The target is signal recognition particle 19 kDa protein from a Candidatus Bathyarchaeota archaeon: MRRRDEIVLWPAYFDLTKTRSQGRRVPKKLAKANPSVDDIAKALQSLNVPHRIVPDAAYPRIPYERKGMILVKKVMPKNKFIKEVAAKIESSRSISGARKT

The starting binder is an antibody Fv: VH: QVQLVQSGAEVKKPGASVKVSCKASGYTSTDLEIHWVRQAPGQGLEWMGWINLDSGDTNFAQIFQGRVTLTRDTSISTAYMDLNRLKSDDTAVYYCARNHRKPGYSYSIRLDVWGAGTTVTVSS VL: DIQMTQSPSSLSASVGDRVTITCQASQDIDIWLNWYQQQPGKAPKLLIYDATTLHTGVPSRFSGSGSGTDFTFTISSLQPEDIGTYYCQQVLTGPTFGGGTKLEIK

Backbone model:
């Protein structure tokens, strides 16, 4: 499933409704309430980052929630990449909030 | 099937600008991403950048930063590529191509529909 | 930028021959590589994406293999309509094309 040099992006990383101990990895100002793998995927597409979606994967800290995960080849330190993706989700949220889908 | 129709050939002098259009037709899509690729005479393919026709988001190859502008008109499903400060080595065929991300679990750039190309000649 | 070294730059083969073209990436790009065919006077045409996946409608004589840095494109039995130039394209980051392989029929 996971290839060499891949990192995992979980929706919880970007989730405004989660504490850091619950898995959020970005400041709340860069987070979105109840983000989906689709939100992450759109951000990655906007960055021209190839990725794989694993639907229904369960985040280990919240195993009863099957929100999926995304696999991406690591090209920079994970924490830096997570923040860049979060910034793009936040930017896309402003555009998507104008009713485009 | 999606078709991409490009504007006609252009002849320009060094220092001028050119604007090439790429009209998408033959389907409906809520997430159409248009890429621009050029090919100098007798040379290979060179990626320039892309624009998402829905959001207006853009991305450019570093070598074109500051010289290329990508825009769109959503009412006519048309992407535009503007290249300024033209030089003789900008003489090329300029293609637009659709990035099609088929439903599934693997996503990447896949340029599956191409326009016929627009010849831009830059000569003094 | 990731450089793509494509070999050979040109080759000549007979109808029915097995043809092999290679691309080498300057760094590990996993499977994120496409192959395109450009027939004379035409726009490029997508043949293969994700290194090995045949695009819809592409004949099964075309195949791709490899991952990481070394990739191979194969035509199992060359046909007259396969004349043209073949390009690989890495799509991991800032997509870049290989230099192309011009395929001629003897």
């Amino acid at each position: 499933m996971r290839r060499r040099d891949e990192i995992v992006l979980w929706p919880a990383y970007f989730d405004l409704t989660k504490t850091r101990s619950q898995g959020r990895r970005v400041p709340k100002k860069l987070a979105k309430a109840n983000p989906s793998v689709d939100d992450i995927a759109k951000a990655l597409q906007s960055l021209n980052v190839p990725h794989r979606i694993v639907p229904d994967a369960a985040y280990p800290r919240i195993p009863y929630e099957r929100k999926g995960m995304i696999l991406v080849k690591k090209v920079m330190p994970k924490n830096k990449f997570i923040k860049e993706v979060a910034a793009k989700i936040e930017s896309s949220r402003s555009i998507s909030g104008a009713r485009k889908t | 099937q999606v078709q991409l129709v490009q504007s006609g050939a252009e002849v320009k002098k060094p220092g001028a600008s050119v604007k090439v259009s790429c009209k998408a037709s033959g389907y409906t899509s809520t997430d159409l991403e248009i890429h621009w690729v050029r090919q100098a005479p007798g040379q290979g393919l060179e990626w320039m950048g892309w624009i998402n026709l829905d959001s207006g988001d853009t991305n450019f190859a570093q070598i074109f930063q500051g010289r290329v502008t990508l825009t769109r008109d959503t009412s006519i499903s048309t992407a535009y590529m503007d290249l300024n400060r033209l030089k003789s080595d900008d003489t090329a065929v300029y293609y637009c191509a659709r990035n099609h991300r088929k439903p599934g679990y693997s996503y990447s750039i896949r340029l599956d529909v191409w326009g016929a190309g627009t010849t831009v000649t830059v000569s003094s | 930028d990731i450089q793509m070294t494509q070999s050979p730059s040109s080759l000549s083969a007979s109808v029915g021959d097995r043809v092999t073209i290679t691309c080498q990436a300057s760094q590990d790009i996993d499977i994120w590589l496409n192959w395109y065919q450009q027939q004379p006077g035409k726009a490029p045409k997508l043949l293969i994406y994700d290194a090995t996946t045949l695009h819809t409608g592409v004949p099964s004589r075309f195949s791709g293999s490899g991952s990481g840095t070394d990739f191979t494109f194969t035509i199992s039995s060359l046909q007259p309509e396969d004349i043209g130039t073949y390009y690989c394209q890495q799509v991991l980051t800032g997509p870049t094309f290989g230099g192309g392989t011009k395929l001629e029929i003897k």

HC and LC mark the binder's heavy and light chains, numbered sequentially along each; residues without a chain label belong to the target. Nothing here was tested at the bench: structures and binding effects all come from computation.

The site runs from a helix bearing Gln45 and Ser46, through a loop with Asn48 and Pro50, into the His51–Ile53 strand. HC Trp50 and HC Ile109 meet Asn48, while HC Tyr105 and HC Tyr107 pair their backbones with the strand. LC Trp32 lies against Pro50, His51 and Arg52, and LC Asp28 and LC Asp30 form salt bridges with Lys73 and Arg3. Each step alters the template, the best design so far.

Step 1. What do HC W50Q, LC D28L and LC L92F do together?

Prediction: The variant is expected to be a much weaker binder. No reliable docking emerges. HC Trp50 packs against Ser46 and Asn48 in the template, and glutamine offers less surface. Leucine cannot keep the LC Asp28 salt bridge, and phenylalanine may crowd the spot LC Leu92 fills beside Pro50, Lys73 and Val75. Any of these could be responsible.

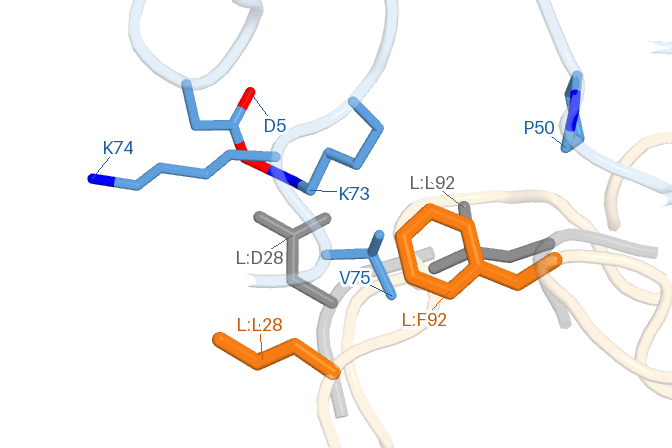
LC L92F and LC D28L near Asp5, Pro50, Lys73 and Val75, with old side chains gray, new ones orange and target residues blue. Here and below, any dashes link polar atoms that lie close in one sampled model; the discussion ignores those that don't recur across predictions.

Step 2. How does the template respond to HC T30Y, HC D57F and LC I29R?

Prediction: The set is predicted to weaken binding sharply. The binding mode becomes uncertain, which the old contacts do little to explain. HC Thr30 has no consistent partner, HC Asp57 only grazes Ser46, Lys88 and Ile95, and LC Ile29 just reaches Lys73. Larger side chains may disturb the loops.

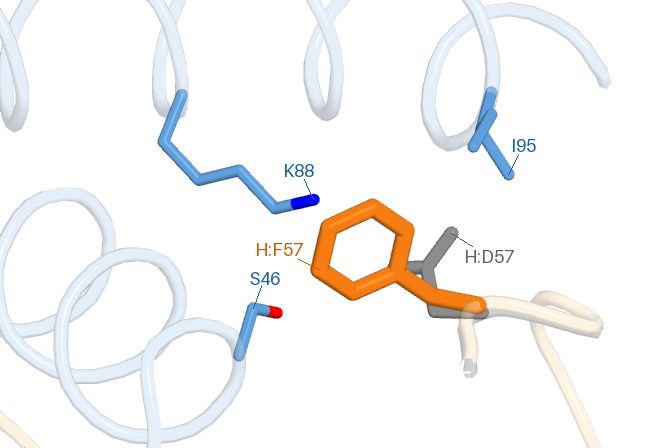
HC D57F, overlaid on the template's pose, near Ser46, Lys88 and Ile95.

Step 3. What follows from HC T30I, HC Y105K and HC Y107D?

Prediction: This design is predicted to bind far worse. It has no dependable placement on the target. HC Thr30 makes no lasting contact, but in the template HC Tyr105 rests on Pro55 and HC Tyr107 on Gln45, His51 and Ile53. Exchanging both rings for charges may unsettle the backbone pairing there.

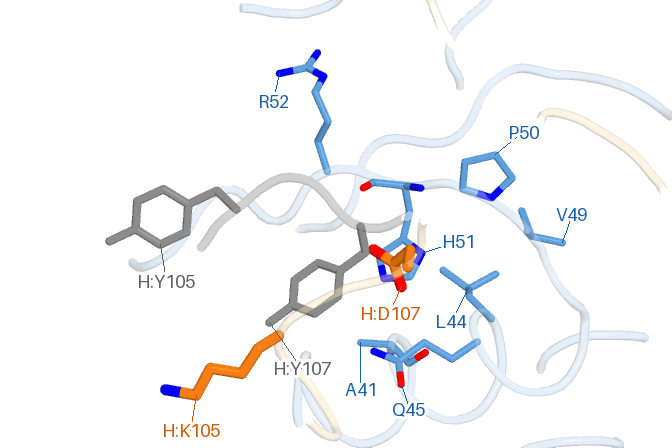
HC Y107D and HC Y105K, overlaid on the template's pose, near Gln45, Pro50, His51 and Arg52.

Step 4. What does LC T93Q do alone?

Prediction: It is expected to help. Threonine has no regular partner, whereas the longer glutamine brushes Val75, and HC Glu33 gains a hydrogen bond to Asn48. So light a touch suggests that the benefit is partly indirect. This variant becomes the template.

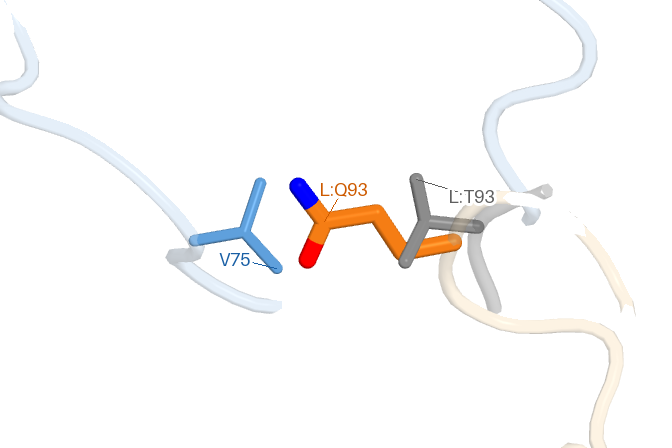
LC T93Q beside Val75.

Step 5. How do HC E33Q, HC K102H, HC Y105N and HC I109P fare?

Prediction: The combination is predicted to bind more tightly. HC Tyr105 has no steady contact in the current template, but asparagine pairs backbones with Ile53 and packs against Ile53 and Pro55. HC Pro109 adds Pro50 to the Asn48 contact that isoleucine made, and may stiffen the loop. HC Gln33 packs on Asn48 in place of glutamate's hydrogen bond, and HC position 102 stays unengaged.

Elsewhere, HC Trp50 reaches Leu47, HC Asn52 bonds to the Ser46 backbone, and HC Tyr107 loses a bond to Asn48. No single substitution can be credited, and all four are carried forward.

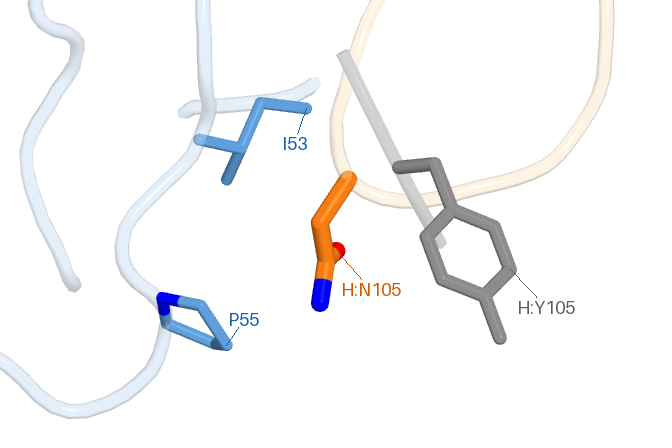
HC Y105N beside Ile53 and Pro55.

Step 6. What comes of HC G104Y, HC S106G, LC D28M and LC D30K?

Prediction: Together they are expected to hurt badly. No convincing complex results. HC Gly104 and HC Ser106 only skim the strand, though exchanging them could reshape the loop. Methionine gives up the LC Asp28 salt bridge with Lys73, and lysine puts a positive charge where LC Asp30 pairs with Arg3 and Arg52, making repulsion a plausible contributor.

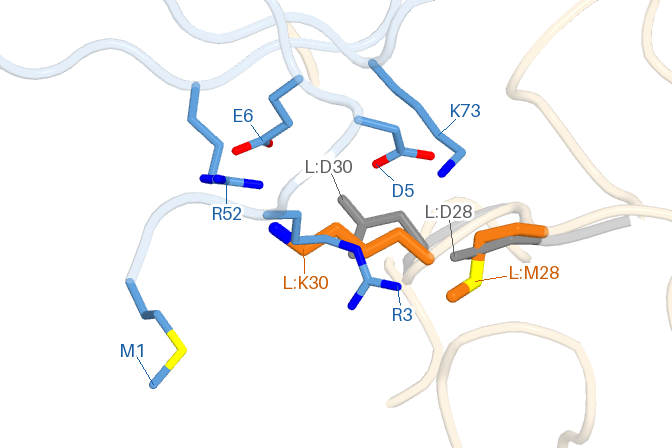
LC D30K and LC D28M, overlaid on the template's pose, near Arg3, Arg52 and Lys73.

Step 7. What is the effect of HC S106P alone?

Prediction: It is predicted to weaken binding greatly. Serine lightly touches His51 and Arg52, and proline packs against Arg52. However, HC Asn105 loses its backbone pairing with Ile53 and its Pro55 contact, and HC Asn52 loses its bond to Ser46. Proline's restricted backbone may fit poorly in this version of the loop.

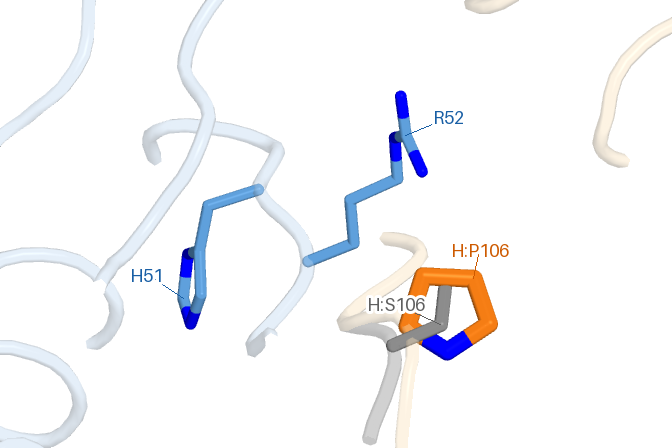
HC S106P beside His51 and Arg52.

Step 8. What happens with HC P109K?

Prediction: The variant is expected to be a far weaker binder. Proline nestles against Asn48 and Pro50, whereas lysine finds no stable partner and the antibody docks differently. A long, charged side chain probably suits this spot poorly.

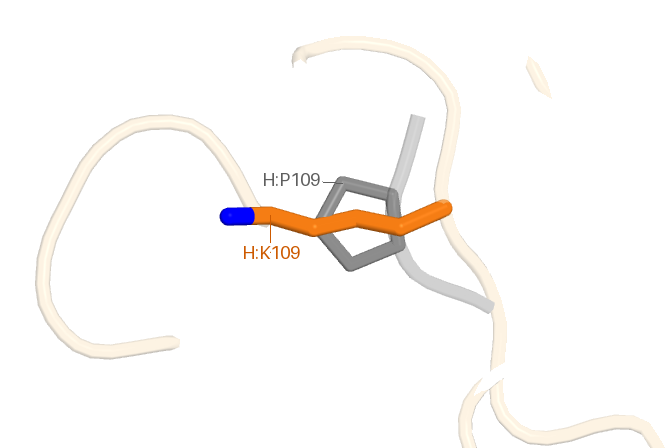
HC P109K, with the old binder overlaid on the new pose and no target residue close enough to draw.

Step 9. What does HC Y107N change?

Prediction: Binding is expected to stay about the same. Asparagine loses tyrosine's packing on Gln45 but keeps both the packing and the backbone bond with His51, while LC Gln93 settles against Val75. The backbone seems to matter more here than the ring. The template keeps tyrosine.

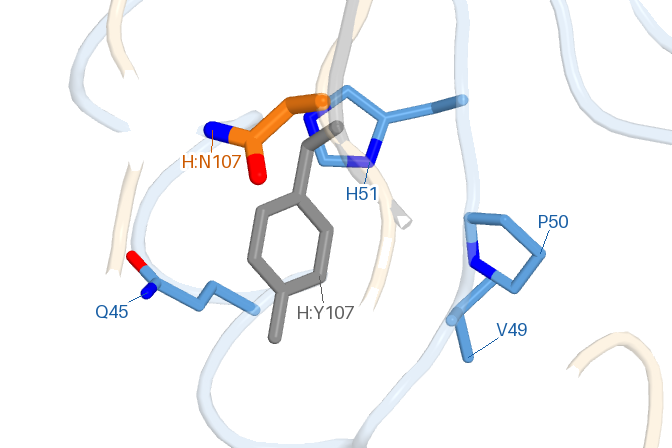
HC Y107N near Gln45, Pro50 and His51.

Step 10. Where do HC R101I, HC H102K and HC S106P lead?

Prediction: The trio is predicted to strengthen binding. HC Arg101 forms a salt bridge with Asp38 and packs on Lys42 and Gln45, but its charge sits close to that of Lys42. Isoleucine drops these contacts and bonds to Gln45 through its backbone. HC Lys102 now grazes Gln45, and HC Pro106, like serine, skims His51 and Arg52.

HC Gln33 gains hydrogen bonds to Asn48 and the Ser46 backbone, and HC His35 also bonds to Asn48. HC Asn105 again loses its backbone pairing and Pro55 contact. The proline that is expected to hurt alone is thus accommodated, perhaps because its neighbors have changed. All three enter the template.

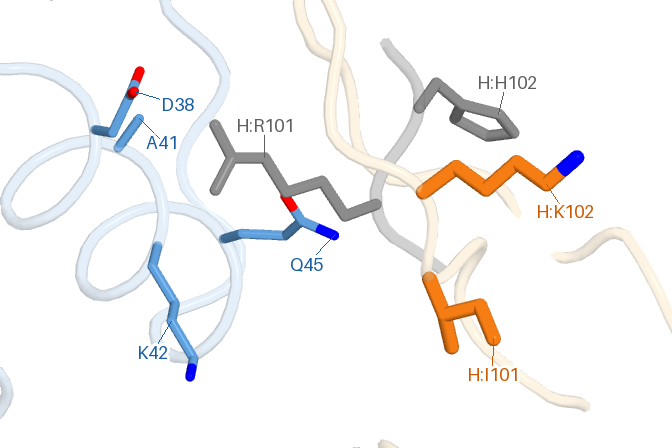
HC R101I and HC H102K near Asp38, Lys42 and Gln45.

Step 11. What does HC D31W do?

Prediction: It is expected to make little difference. Aspartate just reaches Lys42 and tryptophan just reaches Gln45, so the large ring finds little to pack against. HC His100 gains a backbone bond to Gln45, but the template stands.

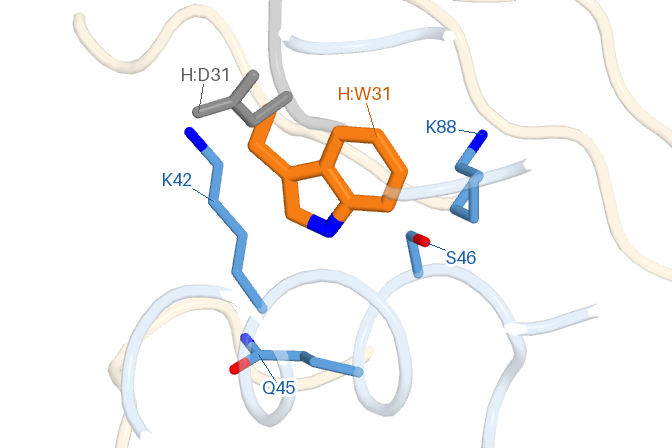
HC D31W near Lys42, Gln45 and Ser46.

Step 12. What results from HC N105Y, HC P106S, HC P109I and LC Q93N?

Prediction: This variant is predicted to bind much more weakly. HC Tyr105 replaces asparagine's bond to the Ile53 backbone with backbone pairing and reaches Pro55, while HC Ser106 touches the strand as lightly as proline. HC Ile109 misses Pro50, and the shorter LC Asn93 leaves Val75.

Hydrogen bonds also vanish from HC Gln33 to Ser46, HC His35 to Asn48 and the HC Ile101 backbone to Gln45. These losses apparently outweigh new HC Ile101 packing on Gln45 and an HC Tyr107 bond to Asn48.

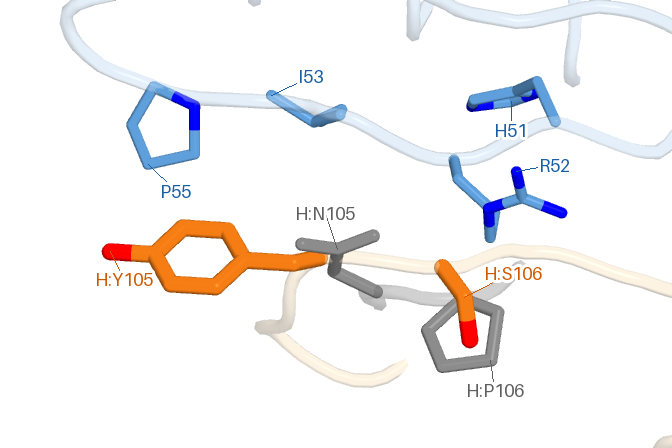
HC N105Y and HC P106S near His51, Arg52, Ile53 and Pro55.

Step 13. How do HC H35F, HC D57E, HC N99F and LC D28T play out?

Prediction: The design is predicted to bind worse. HC Phe35 cannot make histidine's hydrogen bond to Asn48, LC Thr28 forfeits salt bridges with Arg3 and Lys73, and LC Gln93 slips off Val75. HC Glu57 preserves aspartate's salt bridge with Lys88. HC Phe99 packs on Asn48, which asparagine only brushed, and HC Asp31 bonds to Ser46, but these gains seem insufficient.

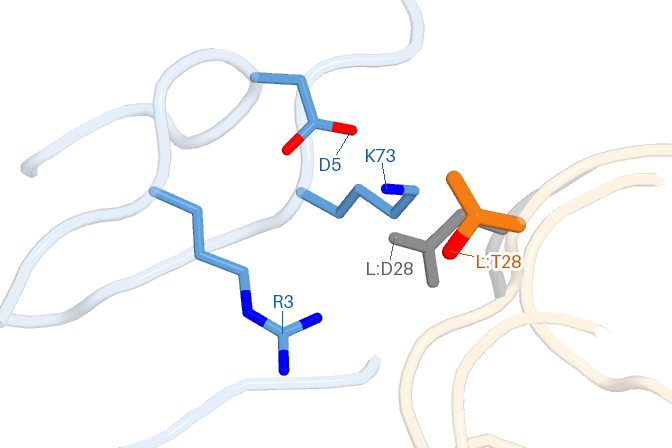
LC D28T near Arg3, Asp5 and Lys73.

Step 14. What about HC N105I?

Prediction: It is expected to hurt severely. Asparagine packs on Ile53 and hydrogen-bonds to its backbone. Isoleucine holds no contact, and the antibody adopts another pose. Its branched, nonpolar side chain cannot supply that bond and may distort the loop.

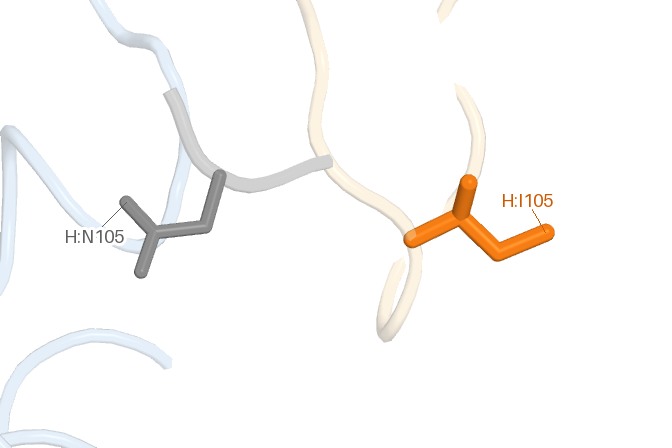
HC N105I, with the old binder overlaid on the new pose and no target residue near enough to show.

Step 15. What do HC D31S, HC D54N and HC I101Y bring?

Prediction: Binding is predicted to be essentially unchanged. HC Ser31 loses a faint Lys42 contact, and HC Asn54 gains a faint one with Ile95. HC Tyr101 keeps isoleucine's backbone bond to Gln45, while HC His35 loses its bond to Asn48. The template is retained.

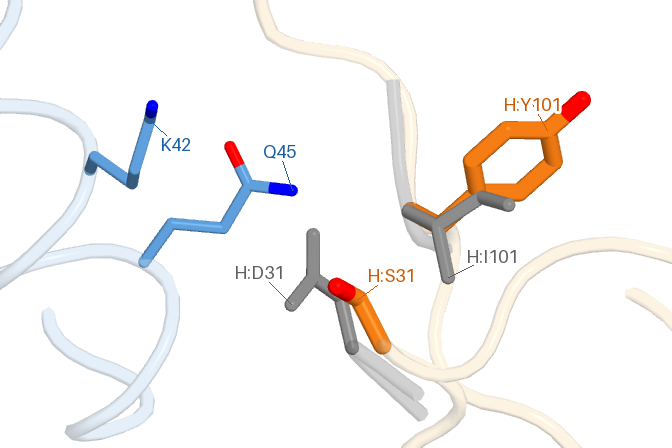
HC I101Y and HC D31S near Lys42 and Gln45.

The best design comes from step 10 and is predicted to bind far better than the start, with a confidently modelled interface. It carries HC E33Q, R101I, Y105N, S106P and I109P plus LC T93Q, with HC position 102 back at lysine.

Its sequence is: VH: QVQLVQSGAEVKKPGASVKVSCKASGYTSTDLQIHWVRQAPGQGLEWMGWINLDSGDTNFAQIFQGRVTLTRDTSISTAYMDLNRLKSDDTAVYYCARNHIKPGNPYSPRLDVWGAGTTVTVSS VL: DIQMTQSPSSLSASVGDRVTITCQASQDIDIWLNWYQQQPGKAPKLLIYDATTLHTGVPSRFSGSGSGTDFTFTISSLQPEDIGTYYCQQVLQGPTFGGGTKLEIK

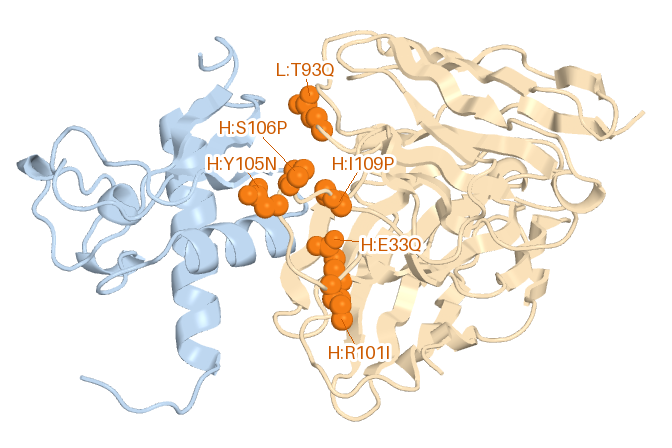
The final complex, with the target pale blue, the binder pale orange and side chains that differ from the start as orange spheres.

The predictions favor surrounding Ser46 and Asn48 with hydrogen-bonding side chains (HC Gln33, HC His35 and HC Asn52), backed by packing from HC Trp50 and a compact HC Pro109. Along the strand they favor asparagine at HC 105 against Ile53 and a backbone bond from HC 107 to His51. HC 101 and HC 107 bond through their backbones and each tolerate more than one side chain.

The favored design also keeps acids at LC 28, LC 30 and HC 57 facing Arg3, Arg52, Lys73 and Lys88, although those positions were only changed in groups. LC Trp32 covers Pro50 through Arg52, while LC Leu92 and LC Gln93 pack against Val75. The predictions argue against lysine at HC 109, isoleucine at HC 105, and proline at HC 106 without the accompanying loop substitutions.